Engineer: The target is Endonuclease V from Roseiflexus sp.: MDQSFDQPWPTSLAEARAIQQHIRTRIITHDAHGPIRTVAGVDTGYSGDSALAAVVVLAFPSLEVLDYAVARRQIDFPYVPGYLSFREAPAVLDALASLRIAPDLLICDGHGLAHPRRCGIASHLGVLTDLPSIGCAKSLLVGTHEPPPDVRGAWTPLHDQGEVVGAALRTRPGVRPVYVSIGHRVALETAIRFVMACVTRYRLPETTRAADALASHGRIPR

The starting binder is a nanobody: EVQLVESGGGLVQPGGSLTLSCAASGFTLSSYEMAWYRQAPGKKRELVAGIARSGKALYMDSVKGRFTISRDNAKNSVYLQMNSLRAEDTAVYYCATEKTPNGTPDENSELLWGQGTLVTVSS

Where do they meet?

Analyst: Every structure and binding effect here is computed, not measured. Numbering runs sequentially along each chain, without an antibody scheme. The site is mostly loops. The binder's CDR2 lies against target D49 and the stretch from Q74 to P78, while CDR3 covers target Y46, Y79 and P81. In CDR1, binder E33 forms a salt bridge with target R87, and framework residues reach the target around T11 to L13.

Engineer: What's A52→T/S54→R likely to do to binding?

Analyst: Likely enhance it. In CDR2, S54 hydrogen-bonds to target D76, whereas the longer, positive R54 forms a salt bridge with D49 and still rests against Q74. Binder T52 keeps alanine's contact with target P78, though not with D76. The charge pairing may explain the gain, but the replacements come together, so neither takes sole credit. Both enter the baseline, the best design so far.

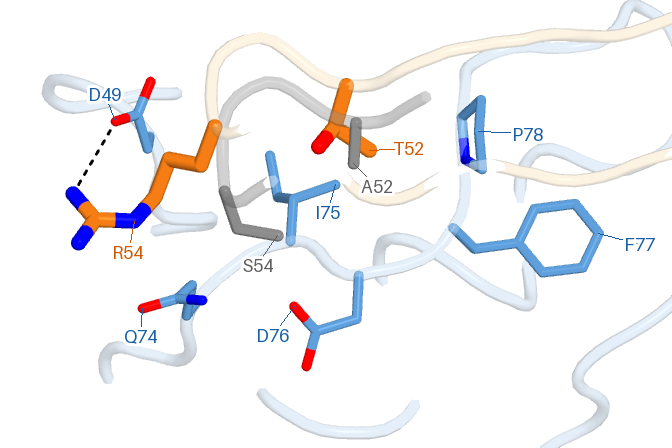
A52→T/S54→R near target D49, Q74, D76 and P78, with old side chains gray, new ones orange and target residues blue. The close-ups each come from a single predicted structure, whose polar contacts are dashed; the discussion ignores those that don't recur across predictions.

Engineer: How would binding shift if the binder took on T52→I/R54→K?

Analyst: It would likely weaken, so the baseline stays. Binder T52 sits against target P78, and R54 pairs with D49. Isoleucine is bulkier and lysine has a smaller charged group, but this design has no reliable predicted pose, so its contacts can't explain the loss.

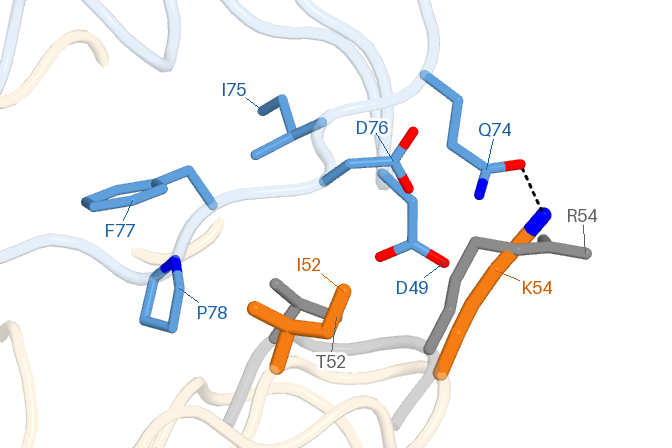
T52→I/R54→K beside target D49 and Q74 through P78.

Engineer: Assuming T104→R/P105→L/L111→F were built, would it beat the baseline?

Analyst: Most likely, yes. All three are in CDR3. Where T104 lies against target G45 and Y46, R104 reaches the acidic D43 and D109 and hydrogen-bonds to the T44 backbone, despite the like charge of K138 nearby. Binder residue 105 shifts from target Y46 to Y79, and F111 offers an aromatic ring to Y79 and P81, which leucine also touches. Any of these could contribute, and all carry forward.

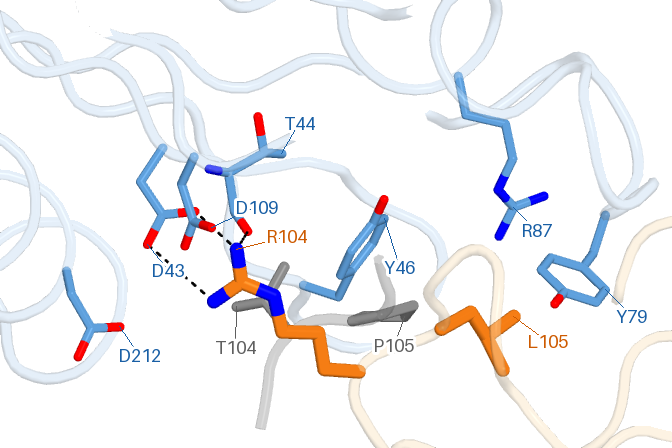
T104→R/P105→L with target D43, T44, Y46, Y79 and D109.

Engineer: Say whether F111→Q hurts or helps.

Analyst: It's predicted to hurt. Binder F111 touches both Y79 and P81 on the target, while glutamine keeps only Y79. Those two rings probably suit a nonpolar partner better than an amide, and new hydrogen bonds elsewhere don't compensate. F111 stays.

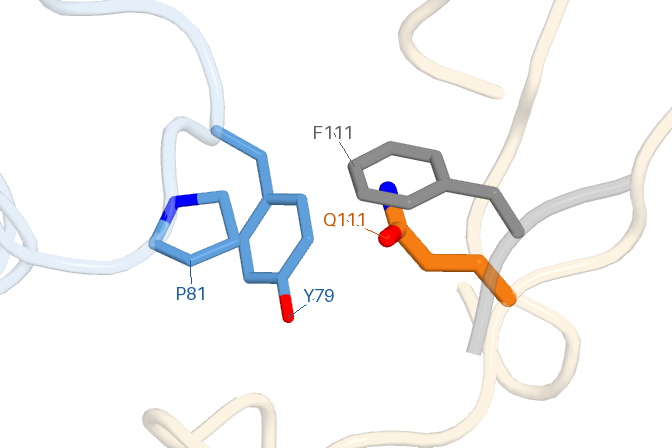
F111→Q next to target Y79 and P81.

Engineer: Label T100→N as gain, loss or neutral.

Analyst: Neutral, by prediction. Neither residue makes a lasting target contact from this CDR3 position, which may be why exchanging small polar side chains matters little. Some contacts rearrange elsewhere, and the baseline keeps T100.

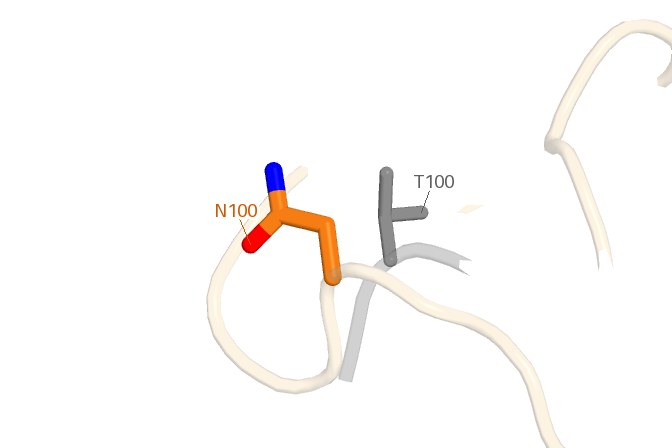
T100→N, with no target residue close enough to draw.

Engineer: Does E98→V impair binding?

Analyst: No, predicted binding improves greatly. In CDR3, E98 only grazes target Y79, whereas valine packs against it. A compact hydrophobic group plausibly suits that ring better than a carboxylate, which is costly to strip of water. Binder G103 also gains a backbone hydrogen bond with target Y46. This single replacement earns the credit, and V98 joins the baseline.

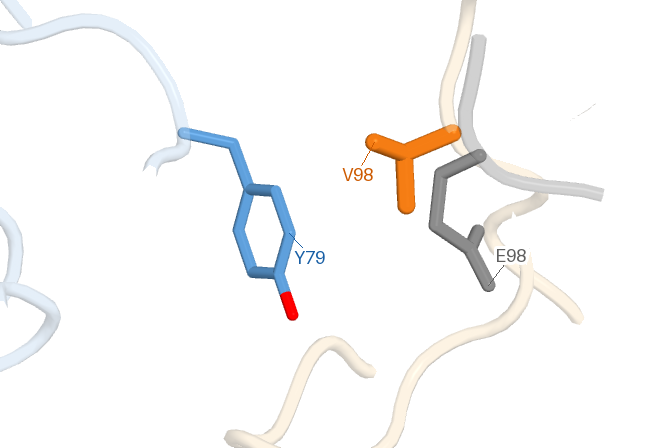
E98→V beside target Y79.

Engineer: What's R54→S/G103→L/R104→T likely to do?

Analyst: Likely diminish binding. Binder S54 only brushes target D49 and Q74, where arginine fits closely. L103 loses glycine's backbone hydrogen bond with target Y46. T104 rests on Y46 but gives up salt bridges to target D43, D109 and D212. This design can't separate those losses, and the baseline holds.

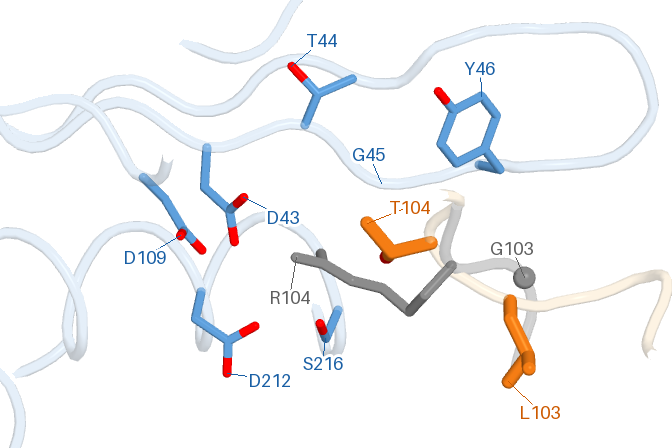
G103→L/R104→T near target D43, Y46, D109 and D212.

Engineer: How would binding shift with R53→H?

Analyst: It would probably not shift. Histidine at this CDR2 position preserves arginine's hydrogen bond to the target G48 backbone and its packing against G48 and D49. That suggests arginine itself isn't required, though the baseline retains it.

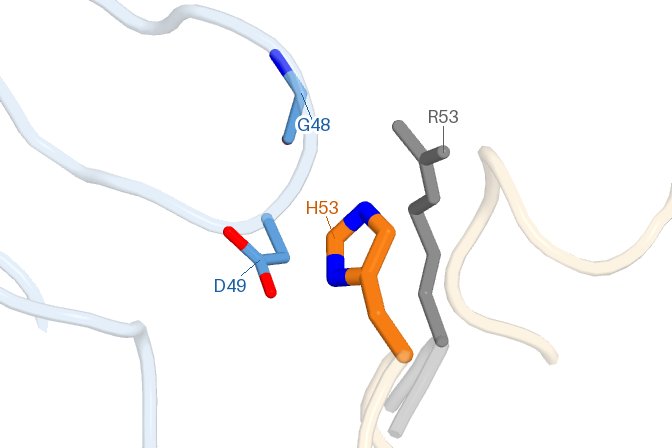
R53→H alongside target G48 and D49.

Engineer: If E33→I/V98→Y/E107→W were built, would it beat the baseline?

Analyst: Probably not; it would fall far short. In the baseline, binder E33 pairs with target R87, V98 meets Y79, and CDR3's E107 bonds to the G82 backbone beside L84 and L141. Isoleucine can't form a salt bridge, and two large rings might crowd the interface. With no dependable pose for this design, that remains conjecture.

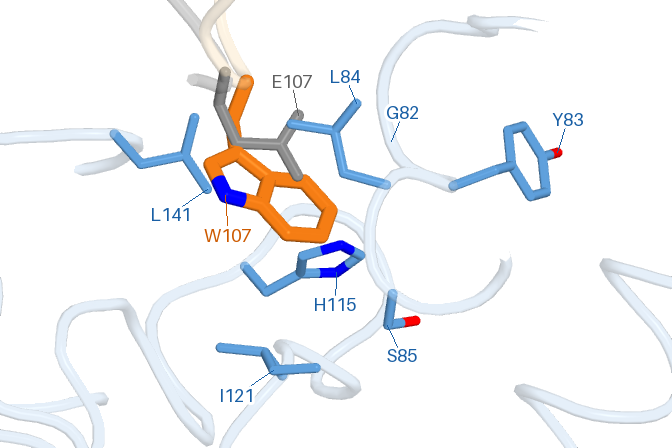
E107→W among target G82, L84, H115 and L141.

Engineer: Does K56→R hurt or help?

Analyst: Neither, in the prediction. K56 in CDR2 already lies against target D76, and arginine keeps that contact and adds a salt bridge. Meanwhile binder T52 loses some packing and R104 loses its bridge to target D109, so the changes may cancel. K56 remains.

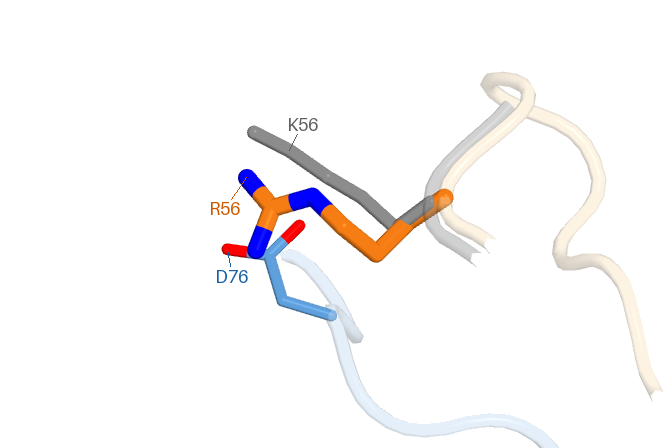
K56→R next to target D76.

Engineer: Is T52→M/K56→Y/Y59→S a gain, a loss or neutral?

Analyst: A large predicted loss. Within CDR2, M52 adds contact with target I75, and Y56 reaches T11 and P78. But S59 lacks tyrosine's backbone hydrogen bond with target L13, binder L58 leaves S12 and L13, and binder R53 loses its bond to G48. The loop may be seated less well despite its added contacts. None of these is kept.

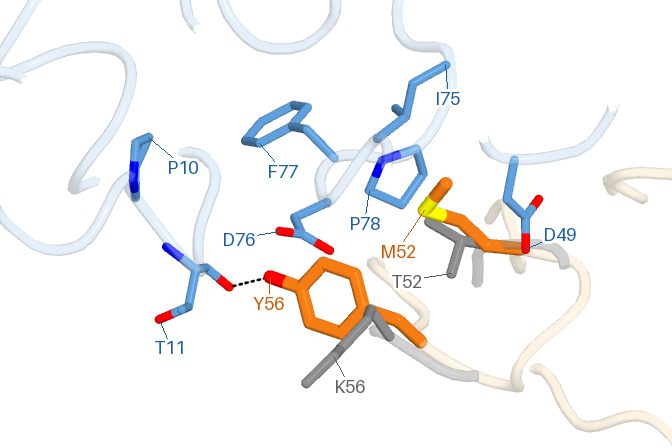
T52→M/K56→Y with target T11 and I75 through P78.

Engineer: Does R53→Q impair binding?

Analyst: No, binding is expected to stay intact. The binder's hydrogen bond moves from the backbone of target G48 to that of D49, and packing on D49 persists. As with histidine, a side chain that can bond to this loop's backbone seems sufficient. The baseline is unchanged.

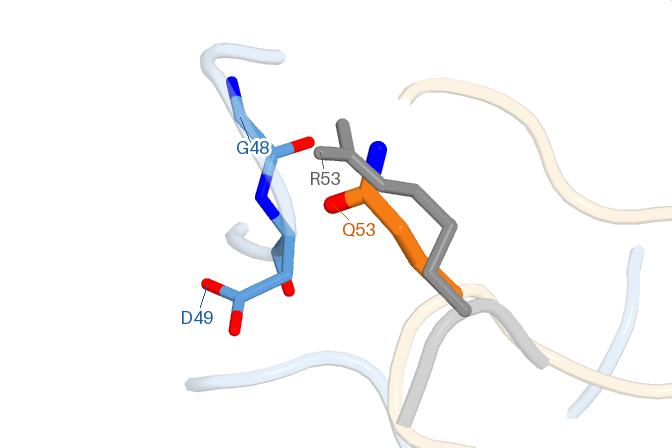
R53→Q beside target G48 and D49.

Engineer: What's I51→M/G103→F/D106→L likely to do?

Analyst: Likely diminish binding. CDR2 residue 51 hardly reaches target P78 either way, and binder residue 106 keeps its backbone bond to Y79. F103 trades glycine's backbone bond with target Y46 for packing, while binder R104 and D61 lose salt bridges. Both designs that enlarge G103 fare worse, hinting that its flexibility matters, but neither isolates it. The baseline stands.

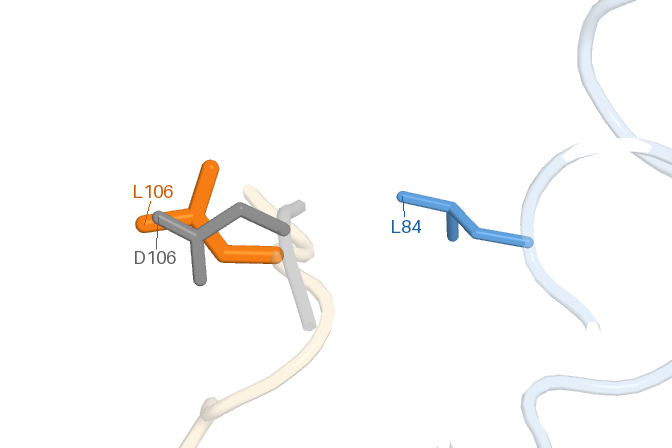
D106→L near target L84.

Engineer: How would binding shift if the binder took on R54→Y?

Analyst: It would likely weaken. Tyrosine still touches target D49 and Q74, with a hydrogen bond to D49 in place of arginine's to Q74. Binder T52, L58 and D61 lose contacts, however, so the rigid ring may unsettle the surrounding fit. Losing a positive charge beside D49 could also matter. R54 stays.

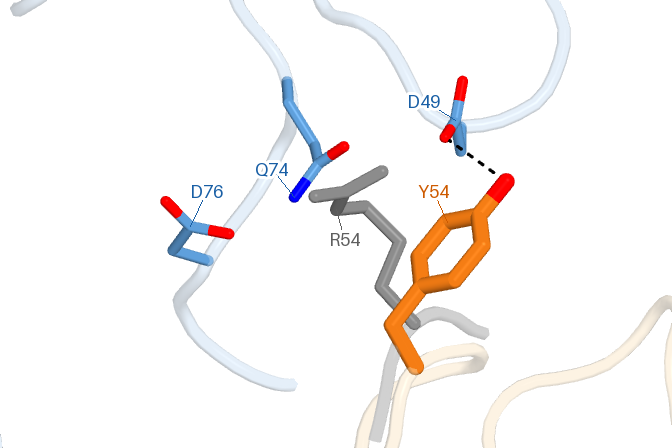
R54→Y with target D49, Q74 and D76.

Engineer: Would R54→Y/L58→Y, if built, beat the baseline?

Analyst: Probably not; it would fall far behind. Binder L58 in CDR2 nestles among target S12, L13, F77 and P78. The drop exceeds that for R54→Y alone, which implicates Y58, perhaps through crowding. No trustworthy pose emerges to confirm that, and neither replacement carries forward.

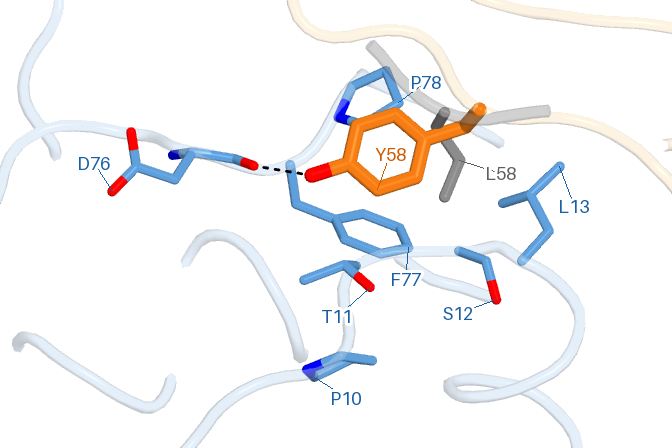
L58→Y among target S12, L13, F77 and P78.

Engineer: Say whether R104→T/D106→S hurts or helps.

Analyst: Neither, as modelled. Binder T104 keeps a hydrogen bond to target S216 but loses the salt bridges to D43, D109 and D212. Binder S106 retains the backbone bond to target Y79, and N102 gains a bond to G48. So those bridges appear dispensable, at least alongside S106; the cost of burying charge near target K138 may offset them. The baseline keeps R104 and D106.

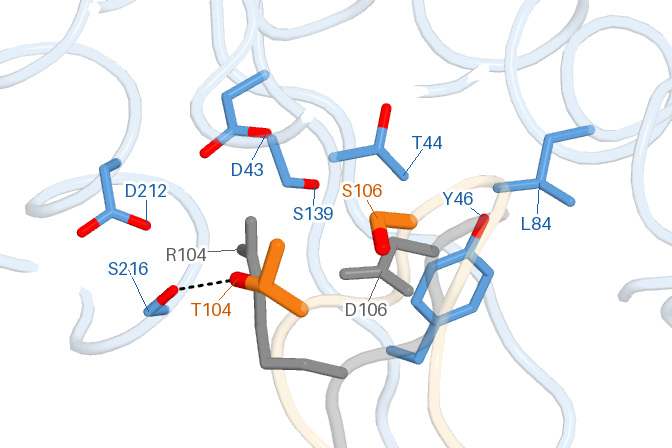
R104→T/D106→S near target D43, Y46, L84, D212 and S216.

Engineer: Label K56→N/F111→G as gain, loss or neutral.

Analyst: A loss, and predicted to be large. Binder N56 swaps lysine's packing on target D76 for a hydrogen bond to its backbone, while G111 leaves target Y79 and P81 altogether. Removing the ring is the likelier cause, given F111→Q, though N56 may contribute. Neither is kept.

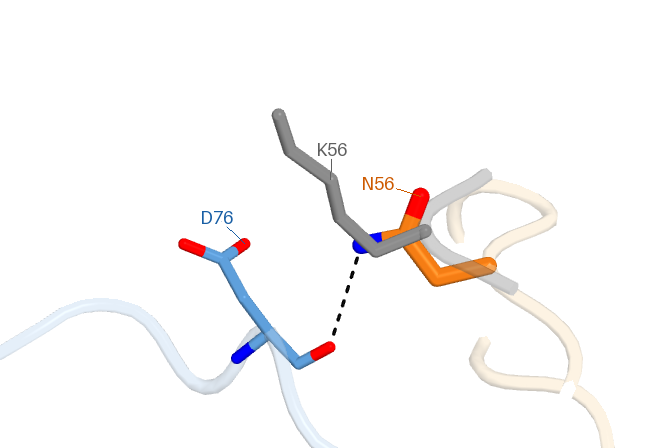
K56→N beside target D76.

Engineer: Which design is best overall?

Analyst: The one carrying A52→T/S54→R/E98→V/T104→R/P105→L/L111→F. It is predicted to bind far better than the start, with a confidently modelled interface. Its sequence is: EVQLVESGGGLVQPGGSLTLSCAASGFTLSSYEMAWYRQAPGKKRELVAGITRRGKALYMDSVKGRFTISRDNAKNSVYLQMNSLRAEDTAVYYCATVKTPNGRLDENSEFLWGQGTLVTVSS

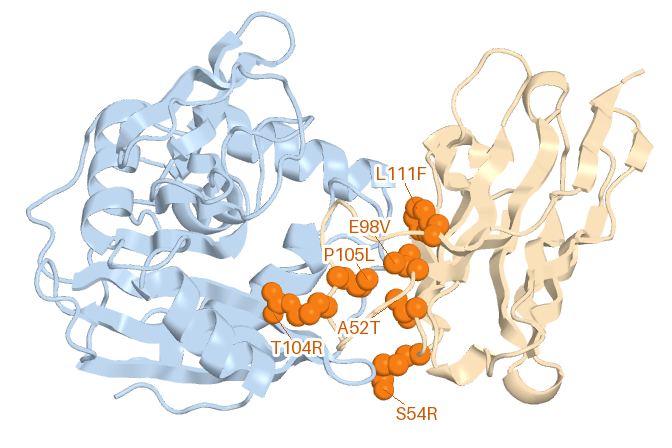
The final complex, with the target pale blue, the binder pale orange and side chains that differ from the start as orange spheres.

Engineer: What does this target want from a binder?

Analyst: The predictions most clearly favor hydrophobic cover for target Y79 and P81: a compact valine at binder position 98 and phenylalanine at 111. In CDR2 they favor arginine at 54, against target D49 and Q74, with threonine at 52 and leucine at 58 beside target F77 and P78. The best design also pairs binder E33 with target R87 and keeps backbone bonds from binder Y59 and G103, though none of these is tested alone.

There is latitude at binder 53 and 100 for other polar residues, at 56 for arginine, and at 104 for threonine when 106 is serine. Extra salt bridges don't reliably improve predicted binding. The predictions disfavor glutamate at binder 98, glutamine at 111 and tyrosine at 54, and, less certainly, glycine at 111 or added bulk at 52, 58 and 103.